# Antibody variants against the phosphocarrier protein HPr

Target, bacterial HPr: MYLEVVITNGHGLHARPAAELVERIARFDAGVQIEVGDKAASAASIMSLLALGASPGHTARITSDGPDAEEAMNAVVAVLTEDS

Starting antibody Fv: VH: EVQLVESGGGLVQPGGSLRLSCAASGFKSVLYSYNWVRQAPGKGLEWVGEIRQKESSVTTHYAESVKGRFTISRDDSKNSLYLQMNSLKTEDTAVYYCARLLNLKIIRGSRNLYKMPWGQGTTVTVSS VL: DIVMTQTPLSLSVTPGQPASISCKSSQSLVNIYGNTLLNWVLQKPGQSPQRLIYEASNRDSGVPDRFSGSGSGTDFTLKISRVEAEDVGVYYCMQNLEYPTFGQGTKLEIK

Predicted structure:
Amino acid sequence: MYLEVVITNGHGLHARPAAELVERIARFDAGVQIEVGDKAASAASIMSLLALGASPGHTARITSDGPDAEEAMNAVVAVLTEDS
Amino acid sequence: EVQLVESGGGLVQPGGSLRLSCAASGFKSVLYSYNWVRQAPGKGLEWVGEIRQKESSVTTHYAESVKGRFTISRDDSKNSLYLQMNSLKTEDTAVYYCARLLNLKIIRGSRNLYKMPWGQGTTVTVSS
Amino acid sequence: DIVMTQTPLSLSVTPGQPASISCKSSQSLVNIYGNTLLNWVLQKPGQSPQRLIYEASNRDSGVPDRFSGSGSGTDFTLKISRVEAEDVGVYYCMQNLEYPTFGQGTKLEIK
């Protein structure tokens, strides 16, 4: 499954949101990839996530595949779009 | 596939109370809202209210005709949504459906994200 | 609230002939991404409602291609190219730009 959203989290995918995402995804049996512009990262790699340079207002394309694909997608979307 | 099953309907007197249930697998999600929709005998569909998942909380919204009398809640451990109906009136007589909607404002997504399952409905009759 | 107005409220059609249902919203249903949040729902006799069309023109899985949706901003149309007996029921337009609201319904009958 895939989903395209605008990043509305005020911090984008900087250190804290990226670490949270890696932790949330680790418990799911799913392969998750995030694309921003021409860059792509596995959601299992904090270094790859940080390298995306994802910021508020950017468009993210999220791909999630596997038995827990929906649960993983929900976690990614929650991190990217939840703004306190 | 997500399935929704309503229960708890019945006959109740005006001023009485009733609690409806909606059982759903995969219920807890920020991707979707869960909605109560009702249909009075011989009438059209009327939205009653919704519950949405936020990160650490939920939000609810209600139609003006039921605000203050109806409360939507959920129990994540039982994968169940509830509609508590208080101060019932004869105009609340209807078949009550639960339905899932894509909650998130997305640019686009996979076709399976757009499915909108409805339950079979449960009948509430408010009569003296 | 976004008000949804359907016309006609009742439609009697000879089998094999086309049918057209109009829906008008009190405000634009286009979100900031250009998606049109208009749905068409069919309630067959004795059944729960089932969606036919989402985002104005996309058929749900299993919906025959004789059903088509079109429209812009505030004006929408559901067309059935050749009505069949199984198409009998009440058709609703529904918006989900915000919390959902429904049109009054159009009852489709075979004559």
């Amino acid at each position: 499954m895939y989903l395209e959203v605008v990043i509305t989290n005020g911090h984008g995918l900087h250190a804290r949101p990226a670490a949270e995402l890696v932790e949330r995804i680790a418990r799911f049996d799913a392969g998750v990839q995030i694309e921003v512009g021409d860059k792509a990262a596995s959601a299992a790699s904090i270094m790859s996530l940080l390298a995306l340079g994802a910021s508020p207002g950017h468009t993210a394309r999220i791909t999630s595949d596997g038995p827990d694909a929906e649960e993983a997608m929900n976690a990614v979307v929650a991190v990217l779009t939840e703004d306190s | 596939e997500v399935q929704l099953v309503e229960s708890g309907g019945g006959l109740v007197q005006p001023g009485g109370s009733l609690r409806l249930s909606c059982a759903a697998s995969g219920f807890k999600s920020v991707l979707y809202s869960y909605n109560w929709v009702r249909q009075a005998p011989g009438k059209g569909l009327e939205w009653v209210g919704e519950i949405r998942q936020k990160e650490s909380s939920v939000t609810t919204h209600y139609a003006e005709s039921v605000k203050g009398r109806f409360t939507i809640s959920r129990d994540d451990s039982k994968n169940s949504l509830y509609l508590q109906m208080n101060s019932l009136k004869t105009e609340d007589t209807a078949v009550y459906y639960c339905a899932r909607l894509l909650n998130l404002k997305i640019i686009r997504g996979s076709r399976n994200l757009y499915k909108m399952p409805w339950g079979q409905g449960t009948t509430v009759t408010v009569s003296s | 609230d976004i008000v949804m107005t359907q016309t006609p409220l009742s439609l009697s059609v000879t089998p094999g002939q086309p049918a057209s249902i109009s829906c008008k919203s009190s405000q634009s249903l286009v979100n900031i991404y250009g998606n049109t949040l208009l749905n068409w729902v069919l309630q067959k006799p004795g059944q729960s409602p089932q969606r036919l069309i989402y985002e104005a023109s996309n058929r749900d899985s299993g919906v025959p291609d004789r059903f088509s949706g079109s429209g812009s901003g505030t004006d929408f149309t559901l067309k059935i190219s050749r009505v069949e007996a199984e198409d009998v029921g009440v058709y609703y337009c529904m918006q989900n730009l915000e919390y959902p609201t429904f049109g009054q319904g159009t009852k489709l009958e075979i004559k």

The site on HPr combines the N-terminal strand, Met1 to Val6, with the helix running from Glu70 to Thr81. Antibody residues are marked HC (heavy chain) or LC (light chain), and numbering is sequential along each chain, with no antibody scheme applied.

CDR-H3 lies along the strand, where HC Ile107 and HC Arg108 make backbone hydrogen bonds with HPr Glu4, and HC Ser110 does the same with HPr Tyr2. LC Tyr33 rests against HPr Val6. CDR-H1 covers HPr Asn74, Val77 and Ala78 on the helix, while HC Glu55 of CDR-H2 forms a salt bridge with HPr Arg24. However plausible they look, all structures and binding effects here are predictions, not measurements.

Each variant is compared with the reference, the best design up to that point, beginning with the starting Fv.

## HC S29T and HC Y32K

With HC S29T and HC Y32K together, predicted affinity falls sharply. In the reference, HC Ser29 hydrogen-bonds to HPr Asn74 and HC Tyr32 just grazes HPr Glu70. Threonine keeps a hydroxyl and lysine could in principle pair with the glutamate, yet the variant cannot be placed reliably on the target. Either CDR-H1 substitution could be responsible.

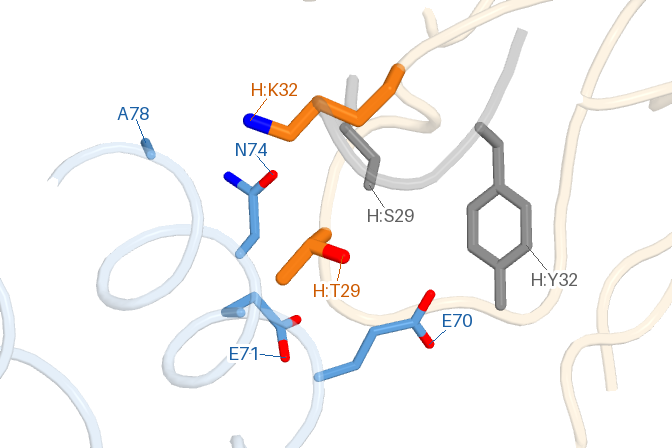
HC Y32K and HC S29T are overlaid on the reference pose near HPr Glu70, Glu71, Asn74 and Ala78, with old side chains gray, new ones orange and target residues blue. Throughout, dashed lines are the polar contacts of just the one model drawn; only those that persist from model to model count as bonds in the text.

## HC L31H and HC G109P

Combining HC L31H with HC G109P is predicted to impair binding severely. HC Leu31 sits against HPr Val77, whereas HC Gly109 only brushes HPr Tyr2 and Leu3. No dependable complex emerges for the variant. A polar imidazole may be a poor partner for the valine, though this pair alone cannot separate its effect from the proline's.

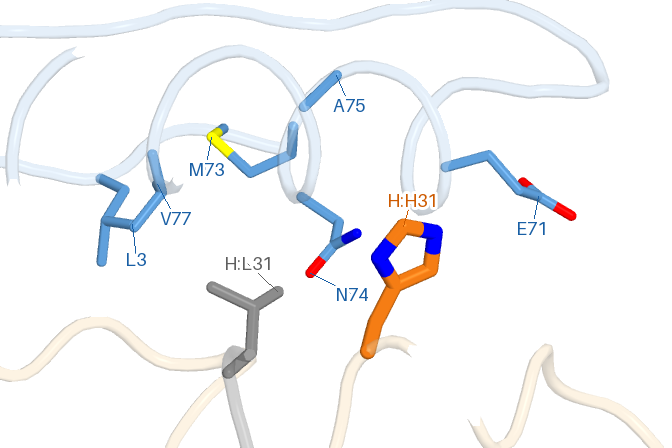
HC L31H is laid onto the reference pose beside HPr Leu3, Glu71, Met73, Asn74, Ala75 and Val77.

## HC Y32M

HC Y32M alone makes the antibody far less likely to bind, by the model. The tyrosine's glancing contact with HPr Glu70 hardly explains so large a loss, and the methionine variant has no well-defined pose to inspect. Perhaps the ring supports the shape of the antibody's own loops.

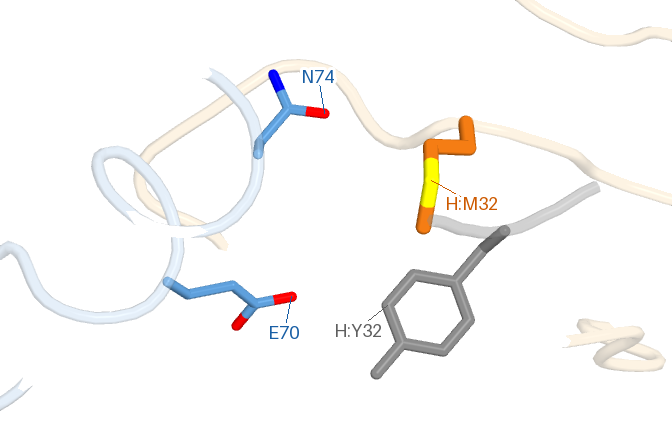
HC Y32M is superimposed on the reference pose with HPr Glu70 and Asn74.

## HC R108Y

Predicted affinity drops steeply with HC R108Y. Besides its backbone hydrogen bond, HC Arg108 lies against HPr Glu4 and forms a salt bridge with it. Tyrosine cannot supply that charge, which may matter in this particular reference, but the variant's placement is too uncertain to establish the cause.

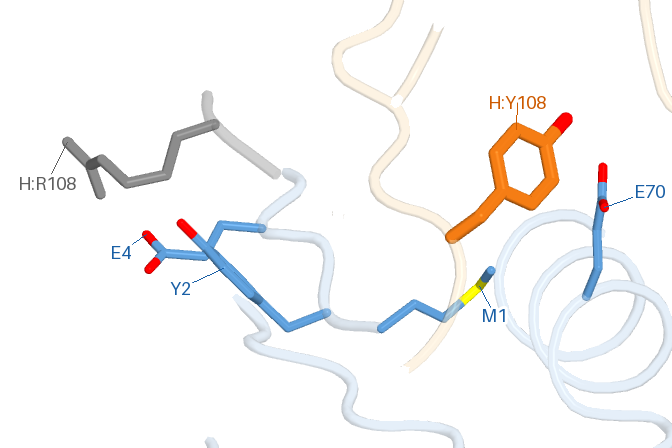
HC R108Y is shown on the reference pose with HPr Met1, Tyr2, Glu4 and Glu70.

## HC I107P and HC L113N

The variant carrying HC I107P and HC L113N is predicted to bind much more weakly. HC Ile107 contacts HPr Glu4, Val5, Val6 and Thr59, and HC Leu113 covers HPr Met1 and Leu3. Proline removes a backbone NH from a segment that pairs with the strand, and asparagine puts a polar amide against nonpolar side chains. Either could explain why no convincing pose remains.

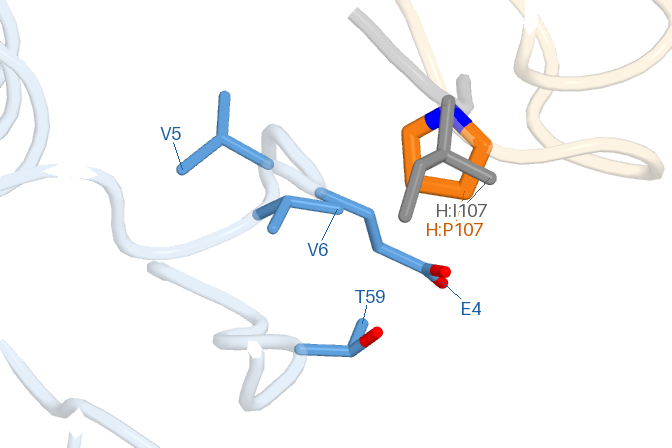
HC I107P is overlaid on the reference pose next to HPr Glu4, Val5, Val6 and Thr59.

## HC S29T and HC N112M

Pairing HC S29T with HC N112M lowers predicted affinity greatly. HC Ser29 bonds to HPr Asn74, HC Asn112 scarcely reaches HPr Met1, and neither replacement can be located with confidence. Both variants containing HC Thr29 fare badly, so its branched side chain may fit poorly, but it is never tested alone.

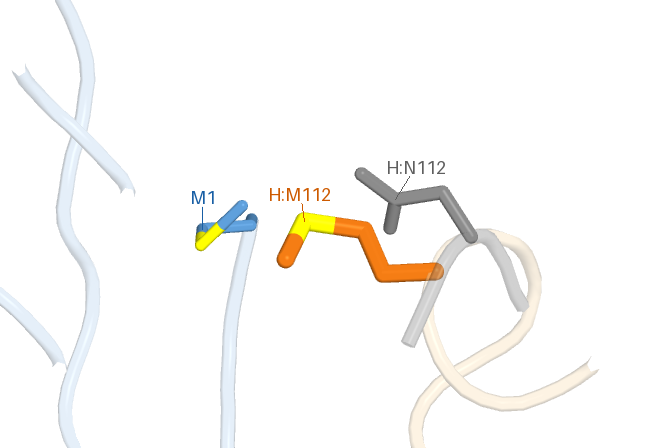
HC N112M is laid onto the reference pose beside HPr Met1.

## HC Y32H and HC I107N

By the model, binding is much less likely with HC Y32H and HC I107N. The pose again becomes uncertain. Asparagine would be a poor substitute for isoleucine against HPr Val5 and Val6, but the variant also loses HC Tyr32, whose replacement by methionine is costly by itself, so the blame cannot be divided.

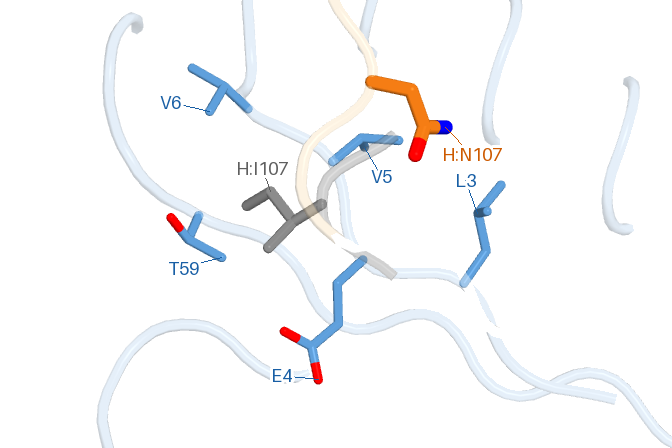
HC I107N is superimposed on the reference pose with HPr Leu3, Glu4, Val5, Val6 and Thr59.

## HC V30Q

HC V30Q is predicted to impair binding heavily, leaving the starting Fv as the reference. HC Val30 nestles against HPr Val77 and Ala78 while its backbone bonds to HPr Asn74. Glutamine yields no trustworthy arrangement, probably because a long polar side chain suits this small hydrophobic patch poorly.

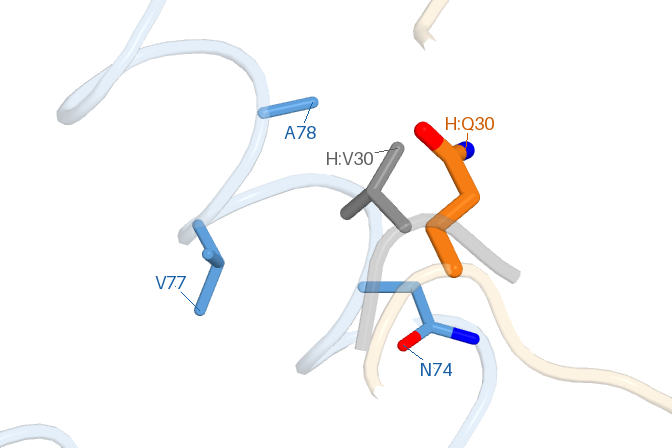
HC V30Q is shown with HPr Asn74, Val77 and Ala78.

## HC G109P

With HC G109P alone, predicted affinity rises, and this variant becomes the reference. Like glycine, the proline only skims HPr Tyr2 and Leu3, but contacts shift around it. HC Tyr32 settles against HPr Glu70, and LC Tyr33 gains a hydrogen bond to the backbone of HPr Val6. HC Ile107 takes over HPr Leu3 from HC Ile106, giving up its packing and backbone bond with HPr Glu4.

Replacing a flexible glycine may help organize CDR-H3. The result also points to HC L31H as the likely liability in the earlier pair.

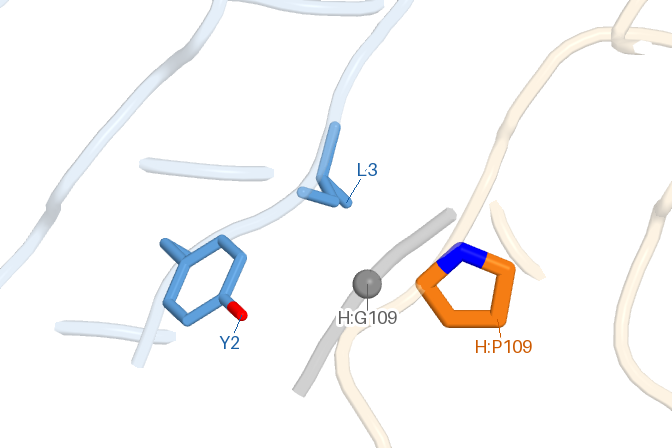
HC G109P is shown beside HPr Tyr2 and Leu3.

## HC E55M

HC E55M leaves predicted affinity about level and is not carried forward. In this reference, HC Glu55 lies against HPr Glu82, bringing like charges together. Methionine removes that repulsion and contacts both HPr Thr81 and Glu82, yet the apparently better match brings no clear gain.

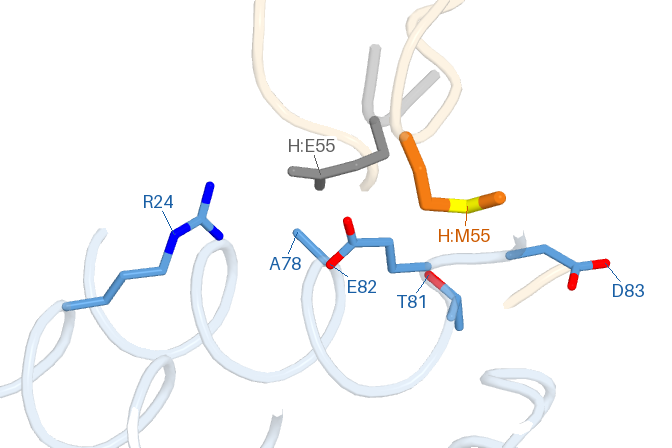
HC E55M appears among HPr Arg24, Ala78, Thr81, Glu82 and Asp83.

## HC F27Y and HC N112E

Together, HC F27Y and HC N112E are predicted to improve binding, and both join HC Pro109 in the reference. HC Glu112 rests against HPr Met1, where the asparagine has no lasting contact. Neither aromatic residue at HC position 27 touches the target consistently in this comparison. The added contact is a plausible contributor, but an indirect effect of the tyrosine cannot be excluded.

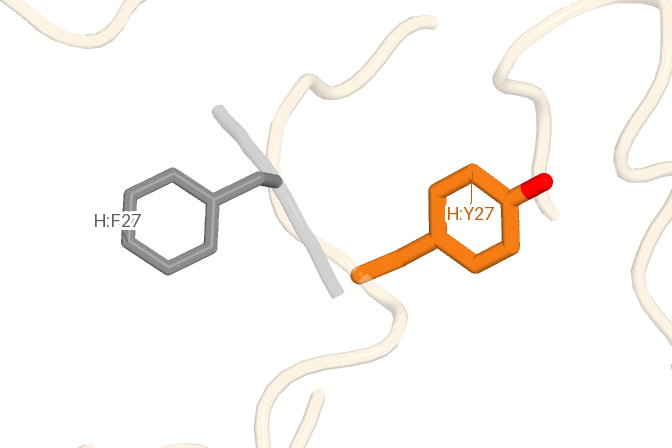
HC F27Y is shown with the previous antibody laid onto the new pose, and no HPr residue close enough to draw.

## HC I107Q and HC S110M

A large fall in predicted affinity follows HC I107Q with HC S110M. In the reference, HC Ile107 sits among HPr Leu3, Val5 and Val77, and HC Ser110 lies against HPr Tyr2 and hydrogen-bonds to its backbone. The variant has no reliable pose. Glutamine would bring polarity into a hydrophobic cluster, while methionine would trade a small hydroxyl for bulk beside the strand, so both are suspects.

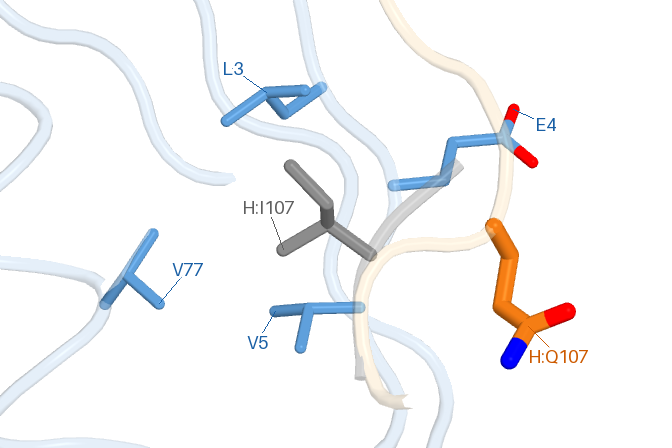
HC I107Q is shown with HPr Leu3, Glu4, Val5 and Val77.

## HC P109A and LC P100L

The antibody is more likely to bind, by the model, with HC P109A and LC P100L, and the reference takes on both. HC Ala109 packs against HPr Leu3, which the proline only grazes. HC Ile106 regains HPr Leu3, and HC Ile107 recovers its packing and backbone bond with HPr Glu4 while leaving HPr Leu3 and Val77. HC Tyr32 loses its packing against HPr Glu70.

Alanine may restrain the loop more than glycine while allowing better strand pairing than proline. LC position 100, in CDR-L3, has no steady target contact before or after, but could contribute indirectly.

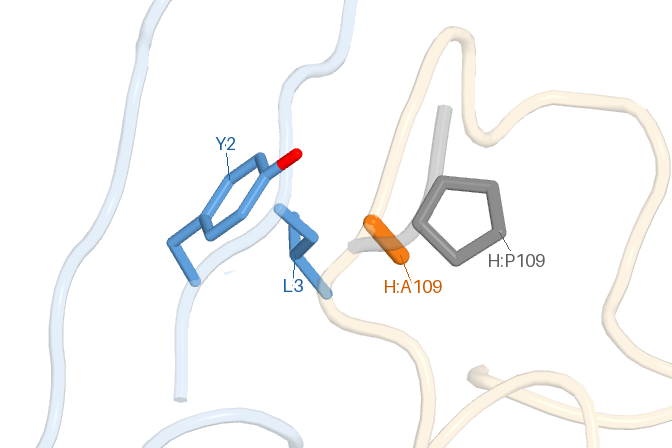
HC P109A appears next to HPr Tyr2 and Leu3.

## HC R108W and LC Y99P

Predicted binding hardly changes with HC R108W and LC Y99P, so the reference stands. HC Trp108 keeps the backbone bond to HPr Glu4 but loses the packing, and LC position 99 remains without a steady contact. Elsewhere, HC Lys28 gains contacts with HPr Glu70, Glu71 and Asn74, and HC Glu55 is no longer close to HPr Glu20. Against that, HC Ser29 loses its bond to HPr Asn74, and HC Lys54 its salt bridge with HPr Asp83.

These changes may cancel. The arginine has no salt bridge to lose in this reference, which might explain the contrast with HC R108Y.

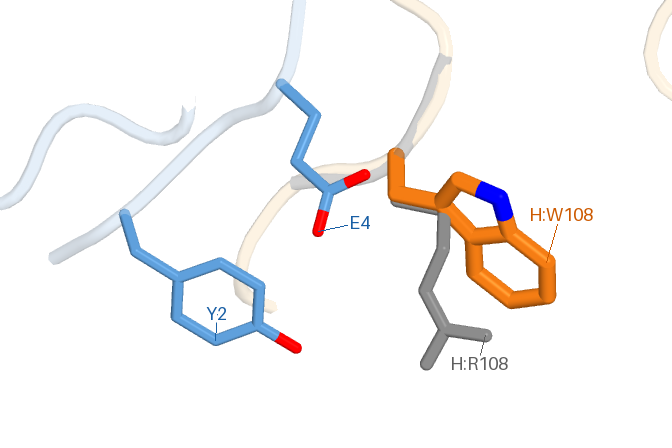
HC R108W is shown with HPr Tyr2 and Glu4.

## HC Y27R and HC S29D

HC Y27R with HC S29D gives much the same predicted affinity, and neither is kept. HC Tyr27 by now leans on HPr Glu71, which arginine barely reaches. HC Asp29 gives up serine's hydrogen bond to HPr Asn74 and puts a negative charge near HPr Glu70. The contacts look poorer and do not explain the even result, though they suggest that this hydrogen bond is dispensable here.

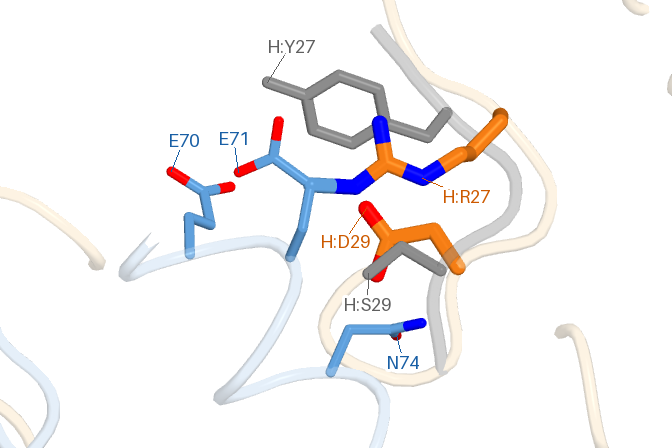
HC Y27R and HC S29D appear alongside HPr Glu70, Glu71 and Asn74.

## HC E55I

HC E55I is predicted neither to improve nor to impair binding appreciably, and the reference is retained. Here HC Glu55 forms a salt bridge with HPr Arg24 but also lies near HPr Glu20 and Glu82. Isoleucine packs against HPr Ala78 and Glu82. Losing attraction and repulsion together may leave the balance unchanged.

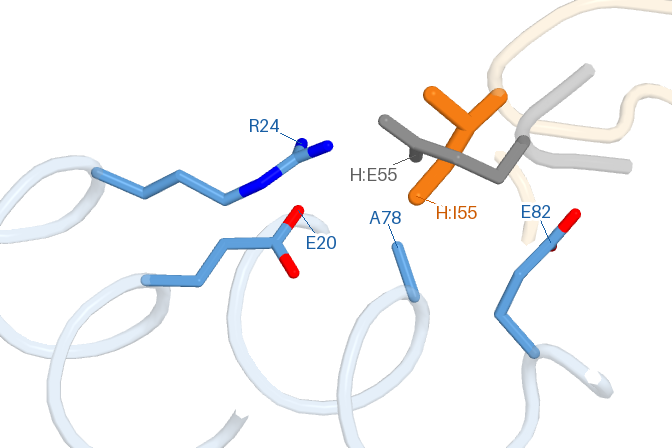
HC E55I is shown among HPr Glu20, Arg24, Ala78 and Glu82.

## What HPr wants from a binder

The best design of the series: VH: EVQLVESGGGLVQPGGSLRLSCAASGYKSVLYSYNWVRQAPGKGLEWVGEIRQKESSVTTHYAESVKGRFTISRDDSKNSLYLQMNSLKTEDTAVYYCARLLNLKIIRASRELYKMPWGQGTTVTVSS VL: DIVMTQTPLSLSVTPGQPASISCKSSQSLVNIYGNTLLNWVLQKPGQSPQRLIYEASNRDSGVPDRFSGSGSGTDFTLKISRVEAEDVGVYYCMQNLEYLTFGQGTKLEIK

It differs from the start by HC F27Y, HC G109A, HC N112E and LC P100L. It is predicted to bind far better, with a confidently modelled interface.

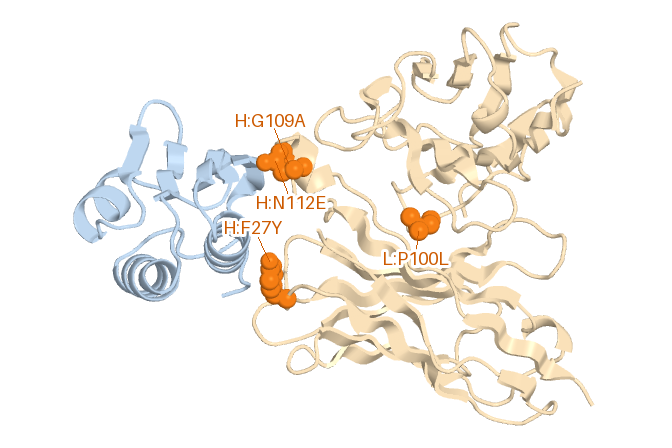
The whole final complex shows HPr in pale blue and the antibody in pale orange, with side chains that differ from the start as orange spheres.

The predictions favor a CDR-H3 that pairs with HPr's first strand through the backbones of HC Ile107, Arg108 and Ser110, while hydrophobic HC Ile106, Ile107 and Leu113 cover HPr Met1, Leu3 and Val5. At HC position 109, proline is preferred to glycine, and the best design has alanine. That alanine, like HC Glu112 against HPr Met1, arrives with a second substitution and cannot take sole credit.

On the helix, the predictions favor nonpolar HC Val30 and Leu31 over HPr Val77, and keeping HC Tyr32 despite its slight contact. HC position 55 is more permissive, accepting glutamate, methionine or isoleucine about equally.

The clearest things to avoid are HC V30Q, HC Y32M and, at least in the starting background, HC R108Y. Paired substitutions also argue, less directly, against polar residues at HC positions 31, 107 and 113, and against HC Pro107, Thr29 and Met110.